Client: A loop phenylalanine stands out at this site, among several methionines and a tryptophan. The target is a TfoX N-terminal domain-containing protein from an unclassified Rhodococcus, and the binder is a nanobody.

Target sequence: MAYDELLADRVRDILTDQESLREHKMFGGLAFLVRDKMVVCVGTGSRALLVRVDGVREPEYLQREGAHHAVMGRDRSMGEGWITVDADALANDTALEFWVAAALAYNASRAG

Starting nanobody: EVQLVESGGGLVQPGGSLRLSCAASGRTDDIFASAWFRQAPGQEREFVAGIILIIDLTLYADSVRGRFTNSRDNSKNTLYLQMNSLRAEDTAVYYCAASVNSDTLTIDDIDTYNYWGQGTLVTVSS

Computed backbone of the complex, before any changes:
């Protein structure tokens, strides 16, 4: 299964100024890592984007359109701070920029 | 090829602790996901804990969450399962498993794993 290459290009454009940006195929998609920690993963279907955010803020993030607590398989929670965003919710660049910024903020908070 | 060897099983009283180890050898740089499964007599093999280290993801079965900790020491290519607050229902043969397929979507599915150890027996009994 190929990931959404157009969405990946949009994510790449947002992340262009990050140092140590790395791309890694996983989950049938394309993960973007900053300083060797995942920020987002672009997927292959309606669960278009997997986002790693601050788990303390997850209840706030889950109120946004198309946001869901991330599960693996049918129903196994990936843990707090793992969110999927529906493709329909990412149609405009402002929404995508929000999610990438949220992931980057969490990524920065883990920098030593 | 990846080879896995479990150790650390044994007899322990309820409430006790035990640490299982899984030594990996061969093409260990190719491992994307690692997991522990267990099988009690007459039961199907069930997921216990899994880890994808590159993205700092750890998953646990609900029955062990808060009691078991899955970790990995890359310098020794060793996966650990620290089991605390053990109960009689934790009695099983524990298997270490590994997958080299980074496109795997479900690390709690037994069919995800290509490589398996031979198992180590854990008995929790008073």

Consultant: That is target Phe27, which all three binder CDR loops touch. Numbering is sequential along each chain and follows no antibody scheme. Every structure and effect here is computed, and none has been confirmed by experiment. Each step makes replacements in the reference, the best binder so far.

Client: The first step is Asp56Glu, Leu57Asn, Thr104Arg and Asn114Asp. In CDR2, Leu57 rests on target Met78 and Trp82, while Asp56 grazes Arg52, Trp82 and Arg110. In CDR3, Thr104 brushes target Phe27 and Asn114 has no lasting contact.

Consultant: The predicted loss is large, with no reliable pose. A polar amide may suit the greasy Met78 and Trp82 surface poorly, but four replacements share the blame.

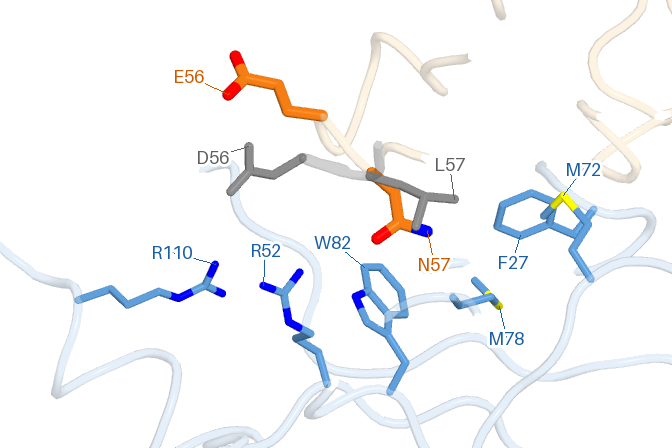
Leu57Asn and Asp56Glu are laid onto the earlier pose, with old side chains gray, new ones orange and target residues, including Met78 and Trp82, blue. Here and below, any dashes link polar atoms that lie close in one sampled model; only those that persist from model to model count as bonds in the text.

Client: What about just Asp56Thr and Leu57Gln, beside the same target Trp82?

Consultant: Computed binding goes down sharply, and the binder cannot be placed confidently. Changing this CDR2 pair is enough, perhaps through lost charge, lost hydrophobic contact or both.

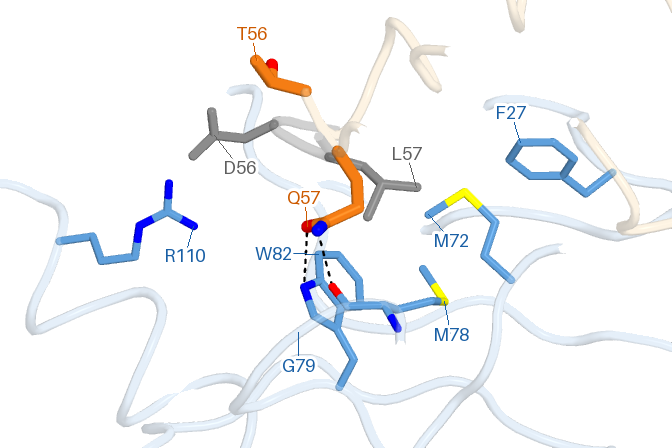
Leu57Gln and Asp56Thr appear with target Met78, Trp82 and Arg110.

Client: And Leu57Glu with Ser102Gln and Asp103Ser? Binder Ser102 hydrogen-bonds to the target backbone at Lys25 and Phe27, and Asp103 does so at Gly28.

Consultant: The calculation strongly disfavors them and gives no dependable pose. Burying a charge at binder position 57 could be costly, as could disturbing those hydrogen bonds.

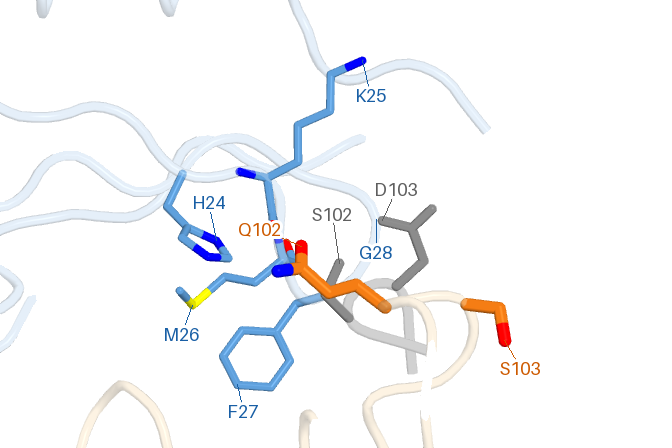
Ser102Gln and Asp103Ser are laid onto the earlier pose near target Lys25, Phe27 and Gly28.

Client: Next come Asp56Gln and Leu59Val. Binder Leu59 lies against target Met72, Arg76 and Met78.

Consultant: Predicted affinity is lower. Gln56 gains a hydrogen bond to target Arg110, but Val59 keeps only Arg76. Valine is probably too short to reach the methionines.

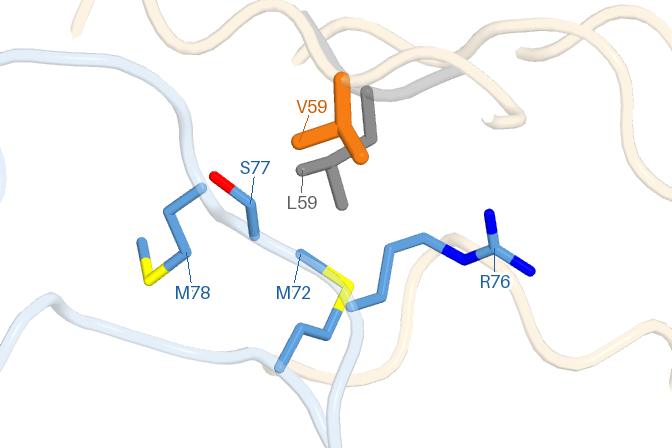
Leu59Val is shown with target Met72, Arg76 and Met78.

Client: How do Leu105Phe and Ile107Met fare? In CDR3, Leu105 contacts target Phe27 and Ile107 contacts target Met72.

Consultant: Computed binding is essentially unchanged, so the reference stays. Phe105 still meets Phe27, Met107 only skims Met72, and binder Asp103 adds backbone hydrogen bonds with target Phe27 and Gly28. These shifts may cancel out.

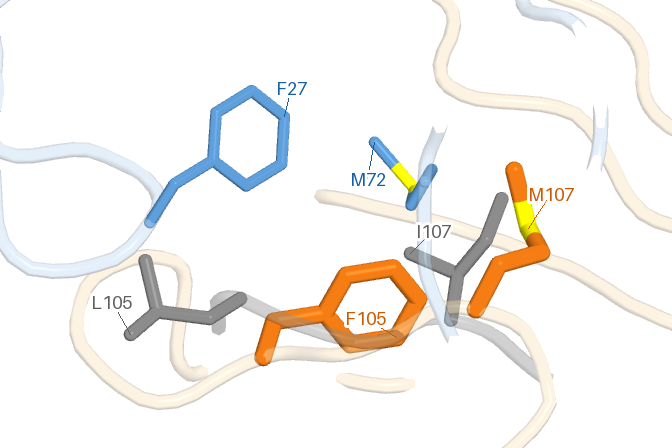
Leu105Phe and Ile107Met appear by target Phe27 and Met72, with the old binder laid onto the new pose.

Client: Suppose Leu57Ile, Ser102Ala, Asp103Ser and Leu105Ile come together, changing residues that touch target Met78, Trp82 and the Phe27 loop.

Consultant: That brings a large predicted loss and no trustworthy pose. Both leucine replacements stay hydrophobic, so isoleucine's branching or the altered hydrogen-bonding side chains in CDR3 may be responsible.

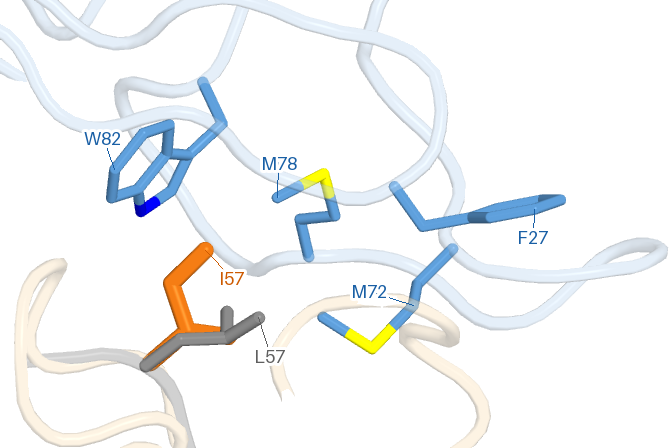
Leu57Ile is drawn with target Met78 and Trp82.

Client: What of Asp56Glu and Leu57Ala? Again, the aspartate grazes target Arg52, Trp82 and Arg110, and the leucine covers Met78 and Trp82.

Consultant: This is a predicted gain, and both enter the reference. Ala57 retains Trp82, while Glu56 lightly touches target Lys37, Trp82 and Arg110. Binder Ile52 gains target Met72, and binder Asp108 bonds to the target's Arg74 backbone, though binder Leu59, Tyr60 and Ile107 give up contacts. Alanine may let the loops settle differently. Glu56 also features in the first step's loss, so its companions matter.

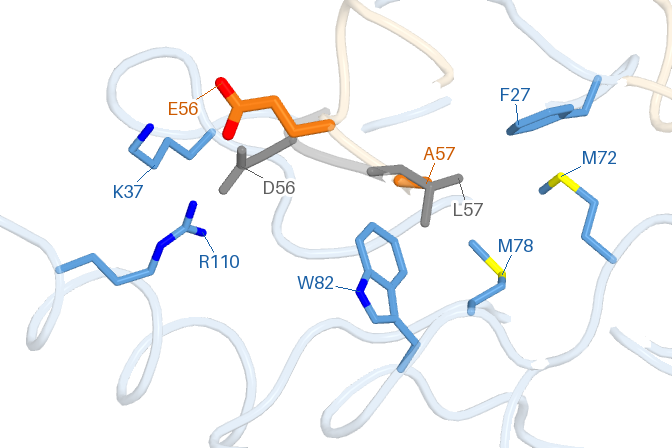
Leu57Ala and Asp56Glu appear with target Lys37, Trp82 and Arg110.

Client: Now take Ile55Tyr, Leu59Trp, Leu105Tyr and Asp108Ser. Ile55 sits on target Met26, Met38 and Trp82, Leu59 on Met72 and Arg76, and Leu105 on Phe27. Asp108 forms a salt bridge with target Arg76.

Consultant: The variant is predicted to bind far more weakly, and its placement is uncertain. The bulky rings may overcrowd the interface, and serine cannot keep the salt bridge.

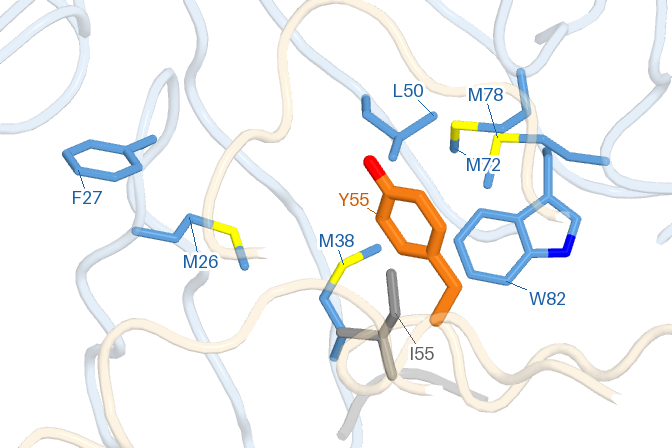
Ile55Tyr is shown among target Met26, Met38 and Trp82.

Client: Then Ile52Val, Ile54Leu and Leu105Glu? Ile52 touches target Phe27 and Met72, Ile54 touches His24 and Leu33, and Leu105 touches Phe27 and the Gly73 backbone.

Consultant: Predicted affinity is higher, and all three carry forward. Val52 keeps Phe27, Leu54 keeps both partners, and binder Ile107 regains Met72. Glu105 still leans on Phe27 and adds a salt bridge to target Arg47. That pairing may help, but no replacement is isolated.

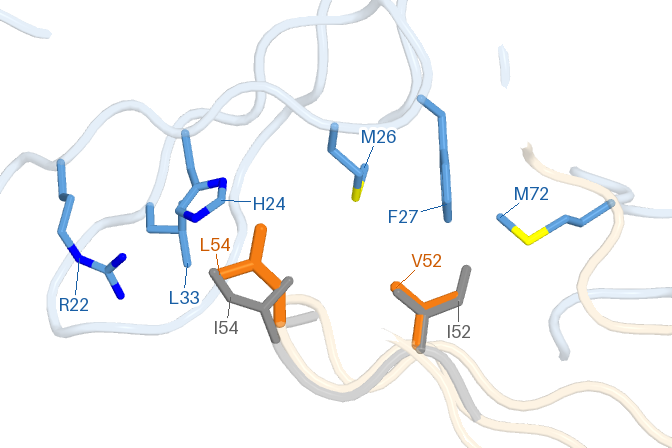
Ile54Leu and Ile52Val appear with target His24, Phe27 and Leu33.

Client: Consider Phe32Trp, Ala57Thr and Thr104Ile. Phe32 in CDR1 lies on target Met26 and Phe27, Ala57 rests on Trp82, and Thr104 brushes Phe27.

Consultant: Computed binding goes down steeply, leaving no credible pose. Tryptophan may be too large, or threonine, which branches near the backbone like isoleucine, may fit binder position 57 poorly.

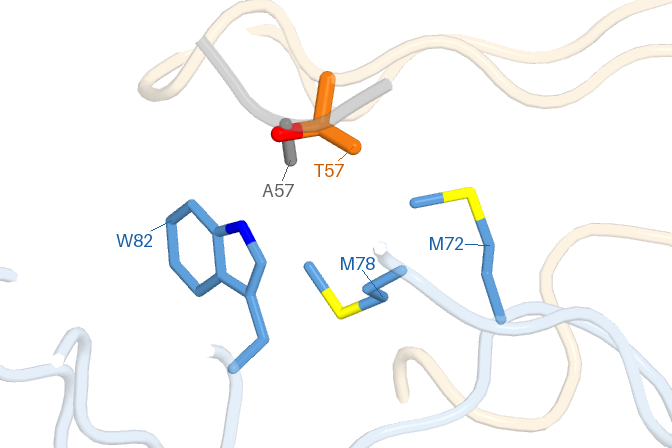
Ala57Thr is drawn with target Met72, Met78 and Trp82.

Client: What happens with Asp29Ser, Ala33Thr, Asn101Asp and Thr104Arg? Apart from Thr104 brushing target Phe27, none has a steady contact.

Consultant: The calculation favors this set, which becomes the reference. Thr33 and Arg104 only graze Phe27, Ser29 and Asp101 have no steady partner, and binder Leu59 recovers target Met78. The new residues' own contacts do not explain the gain.

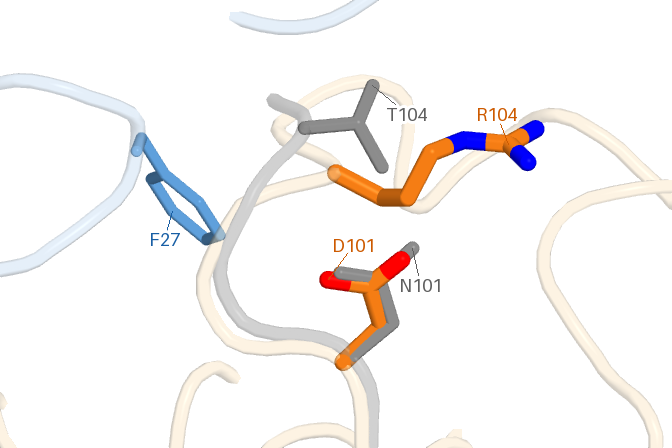
Thr104Arg and Asn101Asp are shown with target Phe27.

Client: Next are Leu54Pro, Leu59Phe, Ser102Thr and Arg104Phe. Leu54 meets target His24 and Leu33, and Leu59 spans Met72, Arg76 and Met78. Ser102 bonds backbone to backbone with target Phe27, which Arg104 grazes.

Consultant: Predicted affinity is much lower. Pro54 loses Leu33, Phe59 loses Arg76, and Thr102 loses its bond. Phe104 reaches target Met26 and Met72, but binder Phe32 and Val52 leave Phe27, and Ile55 leaves target Trp82. New contacts, including some at target Ser77, apparently cannot repay the disturbed core.

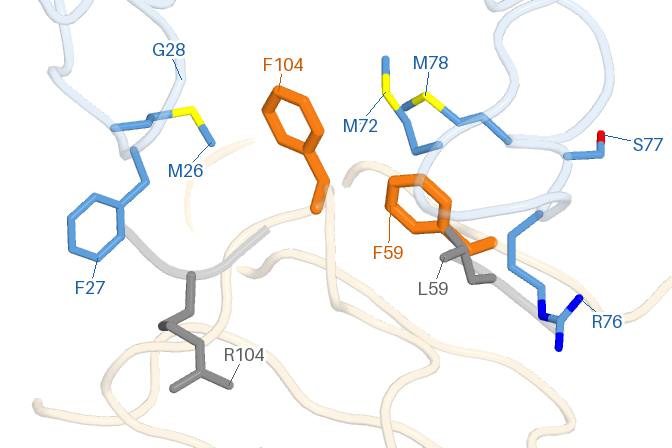
Leu59Phe and Arg104Phe appear with target Met26, Met72 and Met78.

Client: And Thr58Val, Asp103Gln, Arg104Tyr and Asp108Glu? Thr58 skims target Ser77 and Met78, Asp103 and Arg104 skim Phe27, and Asp108 holds Gly73, Arg74 and Arg76.

Consultant: They give a large predicted loss. Val58 changes little, Glu108 keeps the salt bridge, Gln103 meets Phe27 and Tyr104 meets target Met72. However, binder Val52 and Glu105 lose Phe27, and Leu59 loses Met78. A ring at binder position 104 may again be displacing useful packing.

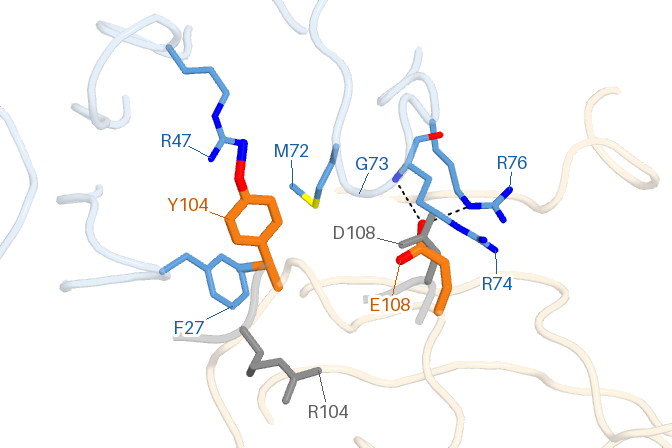
Asp108Glu and Arg104Tyr are drawn with target Met72, Arg74 and Arg76.

Client: How about Leu54Ile, Thr58Pro and Ser99Thr? Leu54 contacts target His24 and Leu33, Thr58 skims Ser77 and Met78, and Ser99 has no steady partner.

Consultant: This design is predicted to bind more weakly. Pro58 gains target Trp82 and Thr99 stays uninvolved, while Ile54 keeps only His24. Losing Leu33 may matter, although isoleucine reaches it in an earlier reference, so proline could be reshaping the loop.

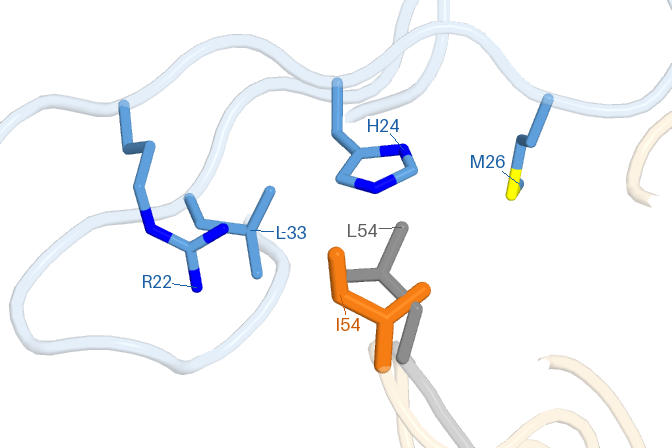
Leu54Ile is shown with target His24 and Leu33.

Client: Take Leu54His and Ile107Val. The leucine lies on target His24 and Leu33, the isoleucine on Met72.

Consultant: The pair is heavily disfavored by the calculation. Val107 retains Met72, but His54 loses Leu33 and binder Leu59 loses target Met78. Binder Asp108 adds a salt bridge to target Arg74 without rescuing the design. Polar histidine is probably a poor substitute against Leu33.

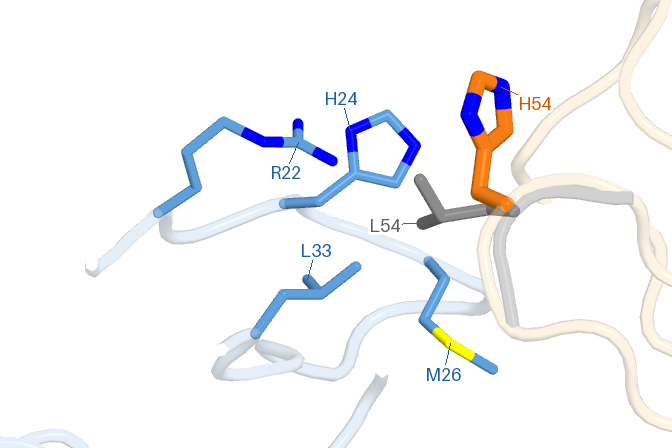
Leu54His appears with target Arg22, His24 and Leu33.

Client: What about Leu54Val at that same spot, with Arg104Val and Glu105Met? Arg104 grazes target Phe27, and Glu105 rests against it.

Consultant: Computed binding goes down. Val104 and Met105 preserve those contacts, while Val54 touches target His24 but misses Leu33. Shorter reach is a plausible cause, though two charges also disappear.

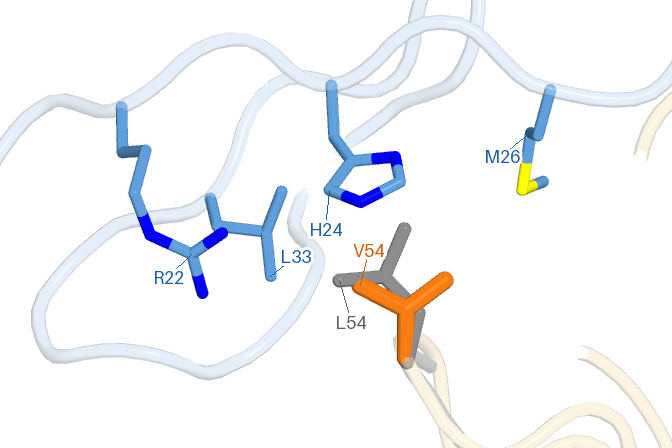
Leu54Val is drawn with target His24, Met26 and Leu33.

Client: Now Glu56Met, Asp101His, Ile107Leu and Asp109Gly. In this reference, Glu56 forms salt bridges with target Lys37 and Arg110. Ile107 touches target Met72, Asp109 grazes Arg74, and Asp101 has no steady contact.

Consultant: The predicted loss is large, and no reliable pose emerges. Removing three acidic groups probably suits this basic site badly, especially as methionine cannot form those bridges.

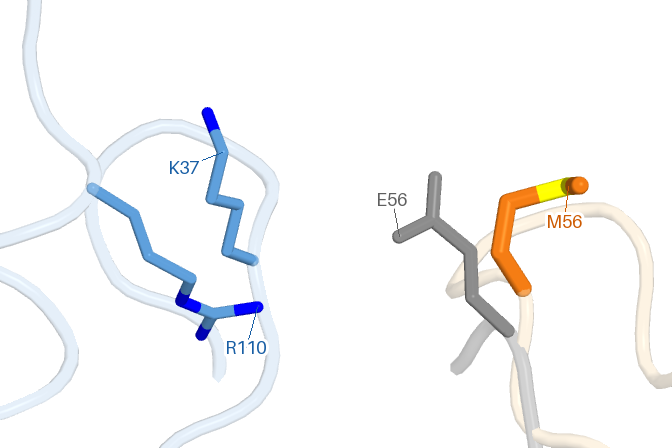
Glu56Met is shown with target Lys37 and Arg110.

Client: And Glu56Asp with Arg104Trp, changing that bridging glutamate and the arginine beside target Phe27?

Consultant: Predicted affinity is far lower. Asp56 keeps the charge but loses the bridges, probably because it is shorter. Trp104 contacts target Met26, Leu50 and Met72 and bonds to the Phe27 backbone, while binder Glu105 loses Phe27. Either replacement could be responsible.

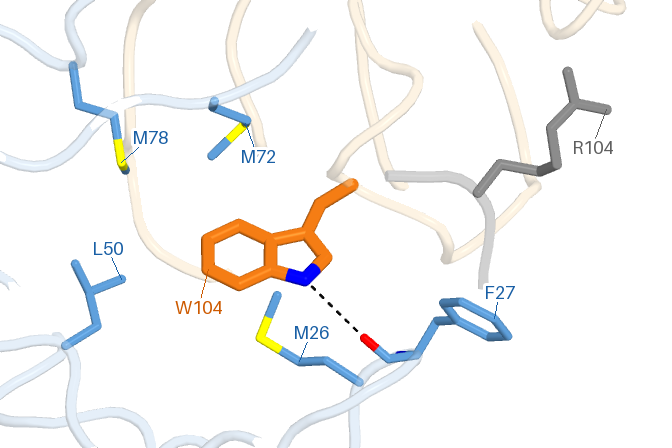
Arg104Trp appears by target Met26, Phe27, Leu50 and Met72, with the old binder laid onto the new pose.

Client: Which design comes out best?

Consultant: The reference carrying Asp29Ser, Ala33Thr, Ile52Val, Ile54Leu, Asp56Glu, Leu57Ala, Asn101Asp, Thr104Arg and Leu105Glu. It is predicted to bind much more tightly than the start, with a confidently modelled interface.

Final nanobody: EVQLVESGGGLVQPGGSLRLSCAASGRTSDIFTSAWFRQAPGQEREFVAGIVLLIEATLYADSVRGRFTNSRDNSKNTLYLQMNSLRAEDTAVYYCAASVDSDRETIDDIDTYNYWGQGTLVTVSS

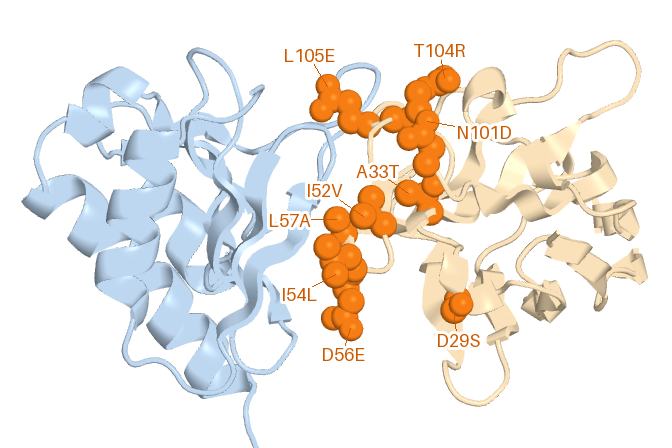
The final complex shows the target pale blue, the binder pale orange and side chains changed from the start as orange spheres.

Client: So what does this target want from a binder?

Consultant: The predictions favor a hydrophobic center with acidic edges. Binder Phe32, Val52 and Glu105 surround target Phe27, while Ser102 bonds to its backbone. Aliphatic binder residues Ile55, Leu59 and Ile107 cover the methionines, Leu54 reaches target His24 and Leu33, and small Ala57 fits against target Trp82. At the edges, binder Glu56 pairs with target Lys37 and Arg110, and binder Asp108 with target Arg76.

The calculation disfavors designs that replace binder Leu54, shorten or neutralize Glu56, put polar or beta-branched residues at 57, or add rings at 55, 59 or 104. Because those replacements all come with others, each preference remains an inference. Extra contacts repeatedly accompany lower predicted affinity when the existing packing around target Phe27 is lost.